# Mutational analysis of a minibinder against an HTH hxlR-type protein

The target is an HTH hxlR-type domain-containing protein from Candidatus Pacearchaeota.

Target sequence: MFWRYFMIFDTKEIFCIFQILLFLNKNKGKYNQMFRMTGVSHTTLQRALREPLDKRFIKKHNIGHMNVDYEITEKGKKLLEILFNLNEILR

Starting binder: SKKLRKKAKKVFKKIRKEVKKILKLLIDDDDDDDDEEVKAKIKEGKDELRPLVREFRRIMKLLQ

This is the structural model for those sequences.
Amino acid sequence: MFWRYFMIFDTKEIFCIFQILLFLNKNKGKYNQMFRMTGVSHTTLQRALREPLDKRFIKKHNIGHMNVDYEITEKGKKLLEILFNLNEILR
Amino acid sequence: SKKLRKKAKKVFKKIRKEVKKILKLLIDDDDDDDDEEVKAKIKEGKDELRPLVREFRRIMKLLQ
């Protein structure tokens, strides 16, 4: 993970959102996969997921038996593209 | 040197401010309109960011 993103963001939530979008851009994912990958508390991860879901950067897909996949939306891919552009400038 | 480290801190704070401003335009926008004004503000922010990052890198290289 790029250190510039860590040093520039004021909150762990924004950094966590970027990690989530990067992960979901490659694969659909489960909550526990995101928890392991991000390394943040459950409280922080739950907060970080709230706004991307509300703003439709990501979405839930129910599979059954309380089994949920998260995936990035087209709107989320546009946000991720801008984050990559910022990363290139900050590199 | 003490002067260079102070300058680096100032430039870094400006970089943080510009990045936060760009991200806020994307995340906190309620109306989801793909407004040309919003796109122009993002481009302006990126254009302002580039020289700040260049200056920060110059200072950090001198501090090596």

All structures and effects on binding described here are computed predictions, not measurements.

## 1. L26F

Leu26, in the binder's first helix, rests against target Leu79 and Ile82. Compared with the starting design, the binder carrying L26F shows a gain in predicted affinity and becomes the current lead. Phe26 keeps both contacts and adds target Phe57 and Lys78, suggesting that the larger ring fills this site better.

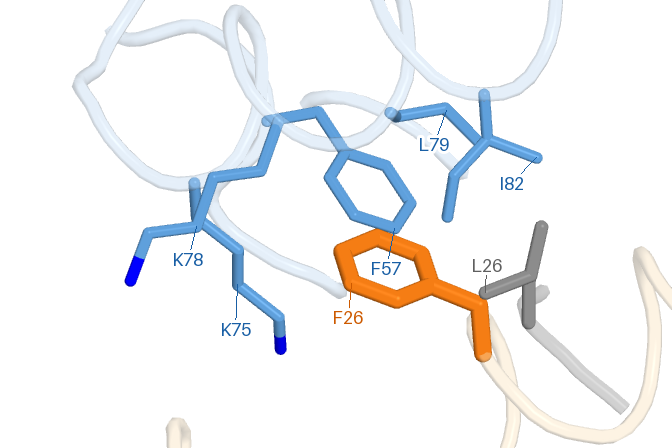
L26F beside target Phe57, Lys78, Leu79 and Ile82, with the old side chain gray, the new one orange and target residues blue. These views use one predicted model apiece and draw its polar contacts as dashes; some don't hold up in repeat predictions, and the text doesn't count them.

## 2. D33N

Asp33, in the binder's loop, forms a salt bridge with target Lys78. With D33N, predicted affinity stays where it was, and the lead is unchanged. Asn33 has no lasting contact, so the bridge appears dispensable.

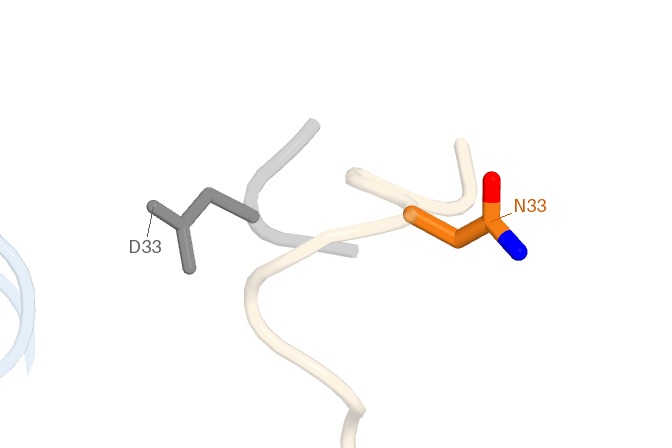
D33N, with the old binder overlaid on the new pose and no target residue close enough to draw.

## 3. V19P and R50K

Binder Val19 touches target Ile8 and Leu90, while Arg50, in the second helix, meets target Ile89. The variant gives a predicted loss of affinity and is dropped. Lys50 retains its contact, but Pro19 only grazes the target. Lost packing and helix distortion by proline are plausible causes, although neither mutation is isolated.

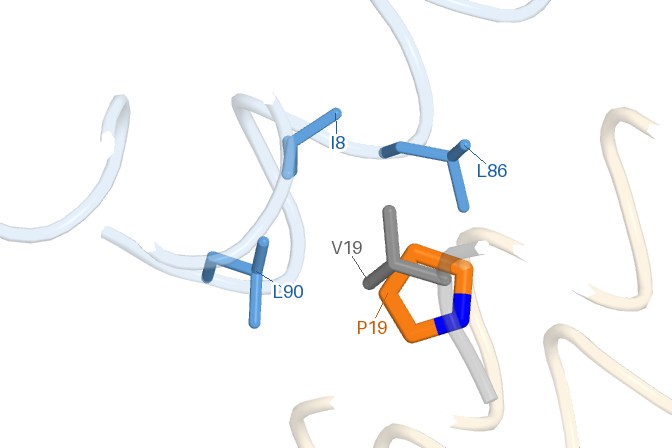
V19P beside target Ile8, Leu86 and Leu90.

## 4. R16E and K20G

Binder Arg16 and Lys20 both form salt bridges with target Asp10, and Arg16 also contacts target Ile8. Relative to the current lead, this binder loses predicted affinity and is discarded. Both bridges vanish, and binder Phe12 shifts from target Ile8 to Tyr5. Repulsion between Glu16 and Asp10, or a helix loosened by glycine, may contribute.

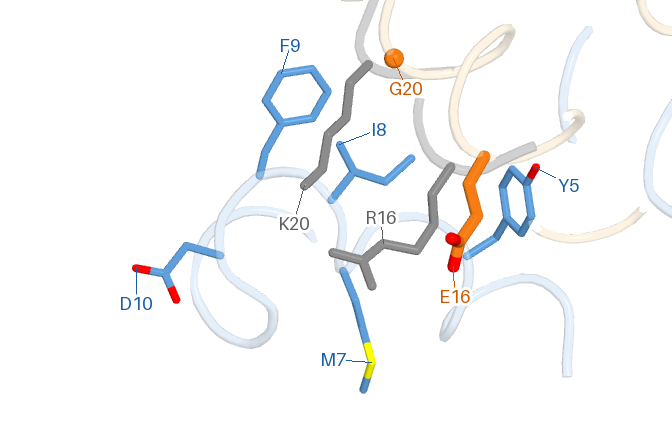
R16E and K20G beside target Tyr5, Ile8 and Asp10.

## 5. D29N

Asp29, in the binder's loop, only brushes target Lys75. With D29N, modelled affinity holds level, and the lead stands. Asn29 finds no stable partner, suggesting that this charge contributes little.

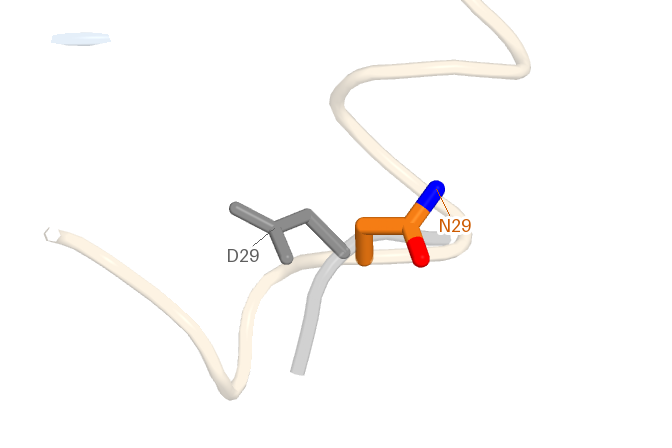
D29N, with no target residue near enough to show.

## 6. F26Y

Binder Phe26 sits among target Phe57, Lys78, Leu79 and Ile82. Variant F26Y is predicted to match the lead in affinity, and Phe26 stays. Tyrosine preserves these contacts, touches target Lys75 and hydrogen-bonds to its backbone. The shared aromatic ring probably supplies the benefit, with little added by the hydroxyl.

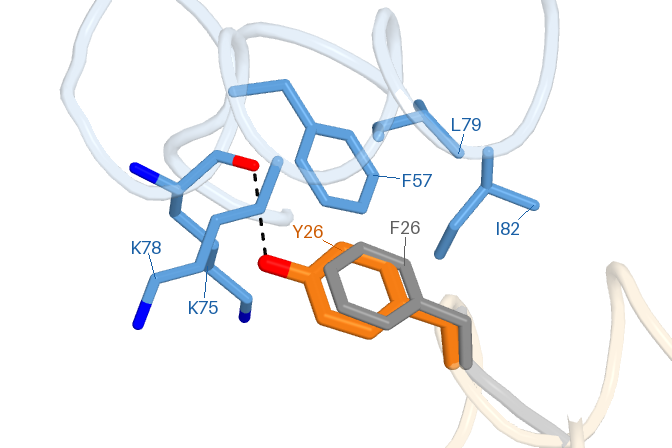
F26Y among target Phe57, Lys75, Lys78, Leu79 and Ile82.

## 7. I42V and R57Y

In the binder's second helix, Ile42 grazes target Ile82, and Arg57 hydrogen-bonds to the backbone of target Arg91. Against the current lead, the double mutant shows lower predicted affinity and is set aside. Val42 remains marginal, while Tyr57 leans on Arg91 and bonds to the target backbone at Leu90 and Arg91. These contacts do not explain the loss.

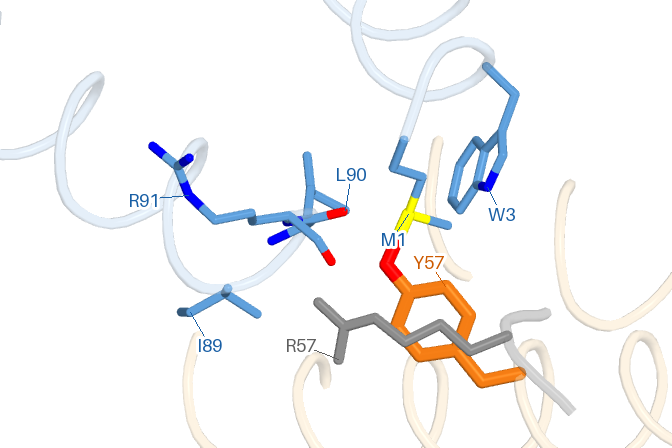
R57Y beside target Trp3, Ile89, Leu90 and Arg91.

## 8. R16I

Binder Arg16 contacts target Ile8 and pairs with Asp10. With R16I, computed affinity is essentially unchanged, and arginine is retained. Ile16 meets target Phe6, and binder Phe12 moves onto target Phe2, Tyr5 and Phe6. This new hydrophobic packing may offset the loss of Ile8 contacts and of both Asp10 bridges.

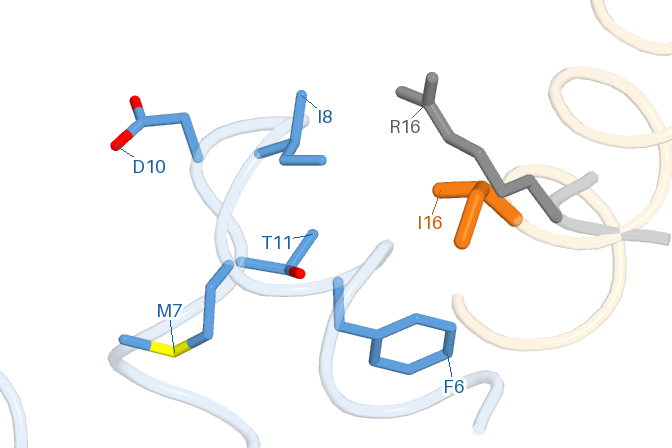
R16I beside target Phe6, Met7, Ile8 and Asp10.

## 9. I22M and V53D

Binder Ile22 lies against target Leu86, and binder Val53 against target Leu90. The variant gives a large predicted loss of affinity and is rejected. It cannot be placed reliably on the target. Burying aspartate against a hydrophobic surface is a likely cause, but I22M may share responsibility.

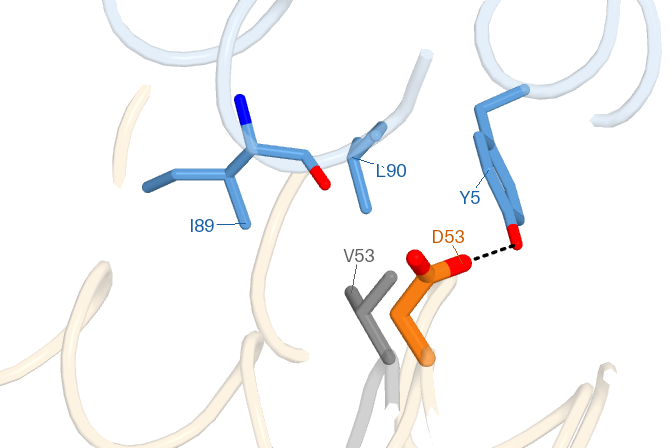
V53D with target Tyr5, Ile89 and Leu90.

## 10. L23A

Leu23, in the binder's first helix, contacts target Leu83 and Leu86. Compared with the current lead, the L23A binder shows far lower predicted affinity and is dropped. No dependable binding arrangement emerges. Alanine favors helices, so the likely problem is the loss of hydrophobic bulk.

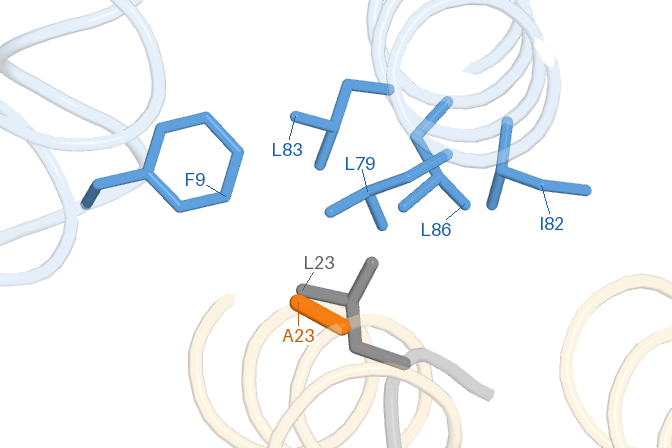
L23A with target Phe9, Leu79, Ile82, Leu83 and Leu86.

## 11. K20R

Binder Lys20 pairs with target Asp10. With K20R, predicted affinity remains about the same, so Lys20 stays. Arginine keeps the bridge and lies against Asp10, while binder Asp30 pairs with target Lys55. Either positive side chain appears adequate.

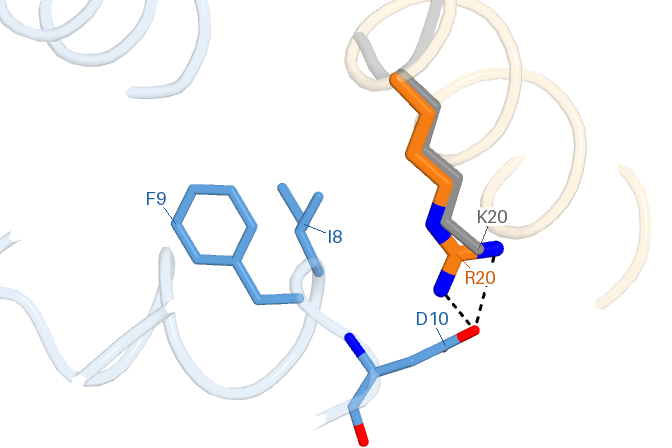
K20R beside target Ile8, Phe9 and Asp10.

## 12. K24R and D31S

Lys24, in the binder's first helix, has no persistent target contact, and Asp31 in its loop skims target Lys75. The variant gives a predicted gain in affinity and becomes the current lead. Neither new residue makes a firmer contact, although binder Asp30 gains a bridge to target Lys55. That bridge also appears in step 11 without benefit, so the contacts leave the gain unexplained.

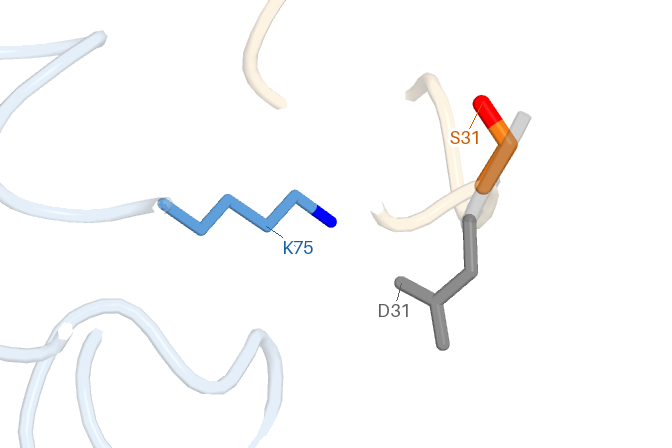
D31S beside target Lys75.

## 13. F26L and R50Y

Binder Phe26 now touches target Phe57, Lys75, Lys78, Leu79 and Ile82, while binder Arg50 meets target Ile89. Relative to the current lead, this binder loses predicted affinity and is not kept. Leu26 reaches only Leu79 and Ile82, Tyr50 retains Ile89, and binder Val53 leaves target Leu90. Step 1 points to removal of the ring as a cause, though R50Y may contribute.

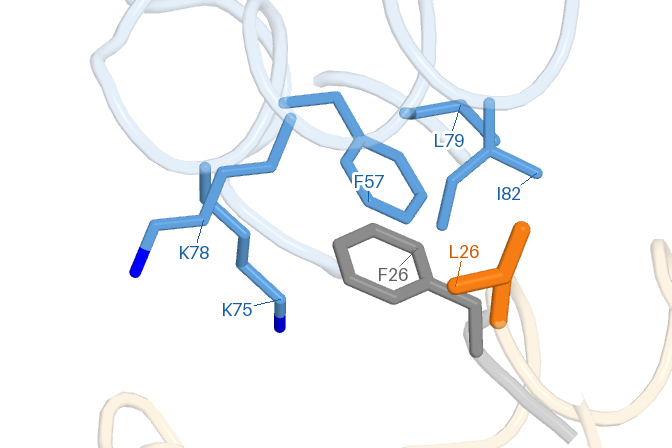
F26L among target Phe57, Lys75, Lys78, Leu79 and Ile82.

## 14. K46R

Lys46, in the binder's second helix, hydrogen-bonds to target Asn85 and lies along Asn85 and Ile89. With K46R, modelled affinity falls, and lysine is retained. Arginine keeps only the Ile89 contact, and binder Val53 loses target Leu90. Since charge is conserved, side-chain shape probably matters here.

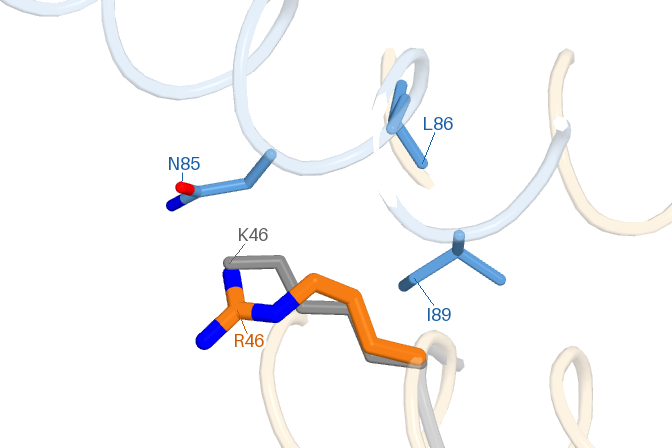
K46R beside target Asn85, Leu86 and Ile89.

## 15. D33H and R57L

Binder Asp33 now lacks a stable partner, whereas Arg57 bonds to the backbone of target Arg91. The variant gives a predicted loss of affinity and is discarded. Neither replacement engages the target consistently, making the missing hydrogen bond a candidate cause.

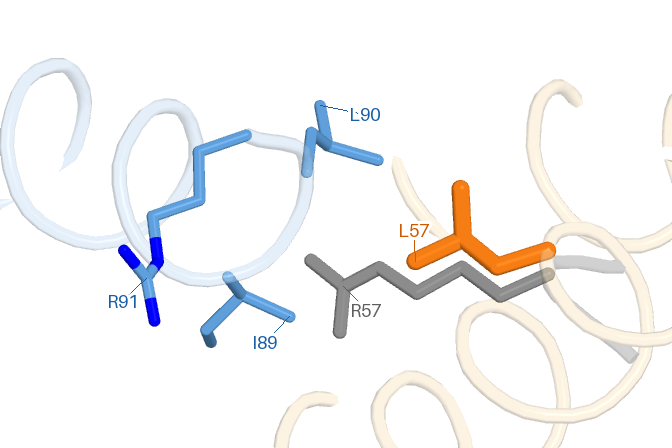
R57L from the double mutant, with target Ile89, Leu90 and Arg91.

## 16. K14Q

Lys14, in the binder's first helix, makes no sustained target contact. Compared with the current lead, the K14Q binder shows no appreciable change in predicted affinity and is not adopted. Gln14 is equally unengaged, consistent with a position outside the interface.

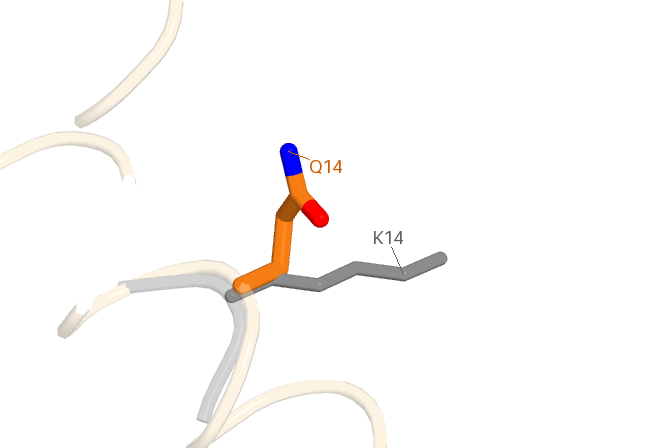
K14Q, with no target residue within drawing range.

## 17. R57L

This step changes only binder Arg57, the backbone partner of target Arg91. With R57L, predicted affinity falls, and the lead stands. Leucine makes no lasting contact, and its side chain cannot donate a hydrogen bond, which could also account for step 15. Because the Tyr57 variant keeps such bonds yet also fares worse, arginine's charge may matter too.

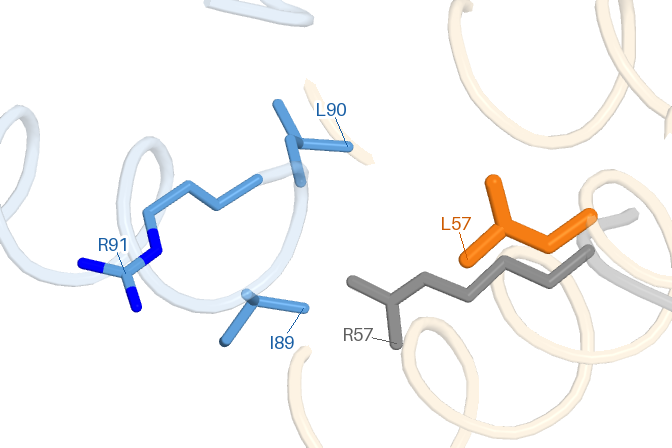
R57L with target Ile89, Leu90 and Arg91.

## 18. F12P and D33G

Phe12, in the binder's first helix, rests on target Ile8, while binder Asp33 has no regular partner. The variant gives a predicted gain in affinity and becomes the current lead. Pro12 only brushes target Met7, and Gly33 target Lys75 and Lys78. However, binder Ile15 and Arg16 now engage Met7, and binder Ser31 gains a backbone hydrogen bond with Lys75, while some contacts with target Ile8, Phe9 and Leu90 disappear. The benefit may come from this rearrangement, and cannot be assigned to either mutation.

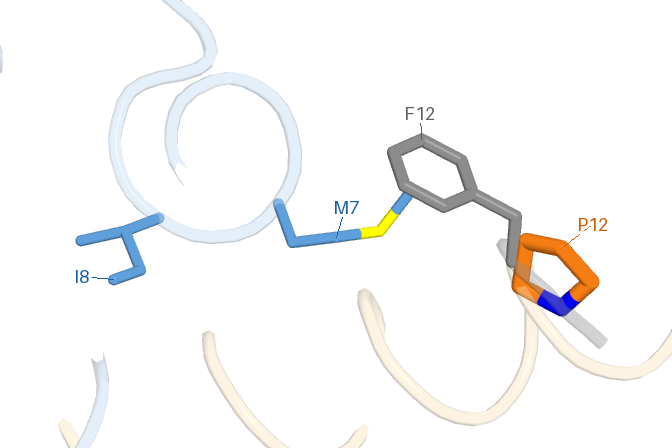
F12P beside target Met7 and Ile8.

## 19. I27L

Ile27, near the end of the binder's first helix, lies against target Lys55 and Phe57. Against the current lead, the I27L binder shows a large loss of predicted affinity and is rejected. Leu27 keeps Phe57 but trades packing on Lys55 for a backbone hydrogen bond. Farther away, binder Ile15 and Arg16 lose target Met7, and binder Phe56 loses target Trp3. Altered branching may therefore shift the whole binder.

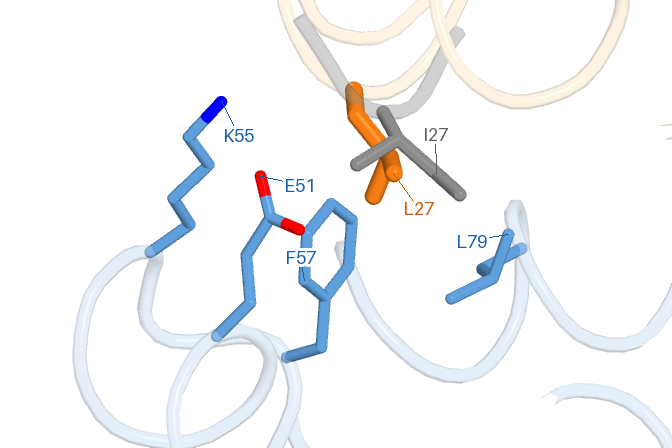
I27L beside target Glu51, Lys55, Phe57 and Leu79.

## The resulting design and the target's preferences

The best design, from step 18, carries F12P, K24R, L26F, D31S and D33G, and its predicted binding is far better than that of the starting binder.

Final binder: SKKLRKKAKKVPKKIRKEVKKILRLFIDDDSDGDDEEVKAKIKEGKDELRPLVREFRRIMKLLQ

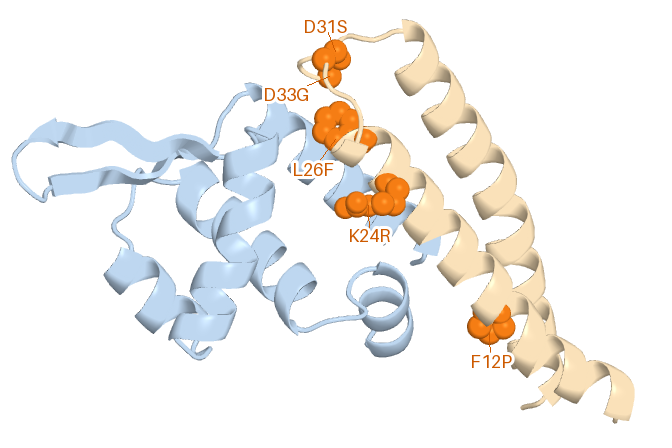
The final complex, with the target pale blue, the binder pale orange and side chains that differ from the start as orange spheres.

The predictions favor a closely fitted hydrophobic face on the binder: an aromatic ring at position 26 against target Phe57, Leu79 and Ile82, leucine at 23 against target Leu83 and Leu86, and isoleucine at 27 against target Lys55 and Phe57. Binder Val19, Ile22 and Val53 extend this face, although their importance is inferred from paired mutations.

Around it, the predictions favor lysine at 46 for target Asn85 and arginine at 57 for the target's terminal backbone. Positive residues at 16 and 20 suit target Asp10, though isoleucine is tolerated at 16. Binder positions 14, 29 and 33 accept loss of charge. The changes to avoid are shrinking Leu23, removing the ring at 26 and, less certainly, placing acids at 16 or 53 or helix breakers at 19 or 20. Even conservative exchanges at 27 and 46 are predicted to weaken binding.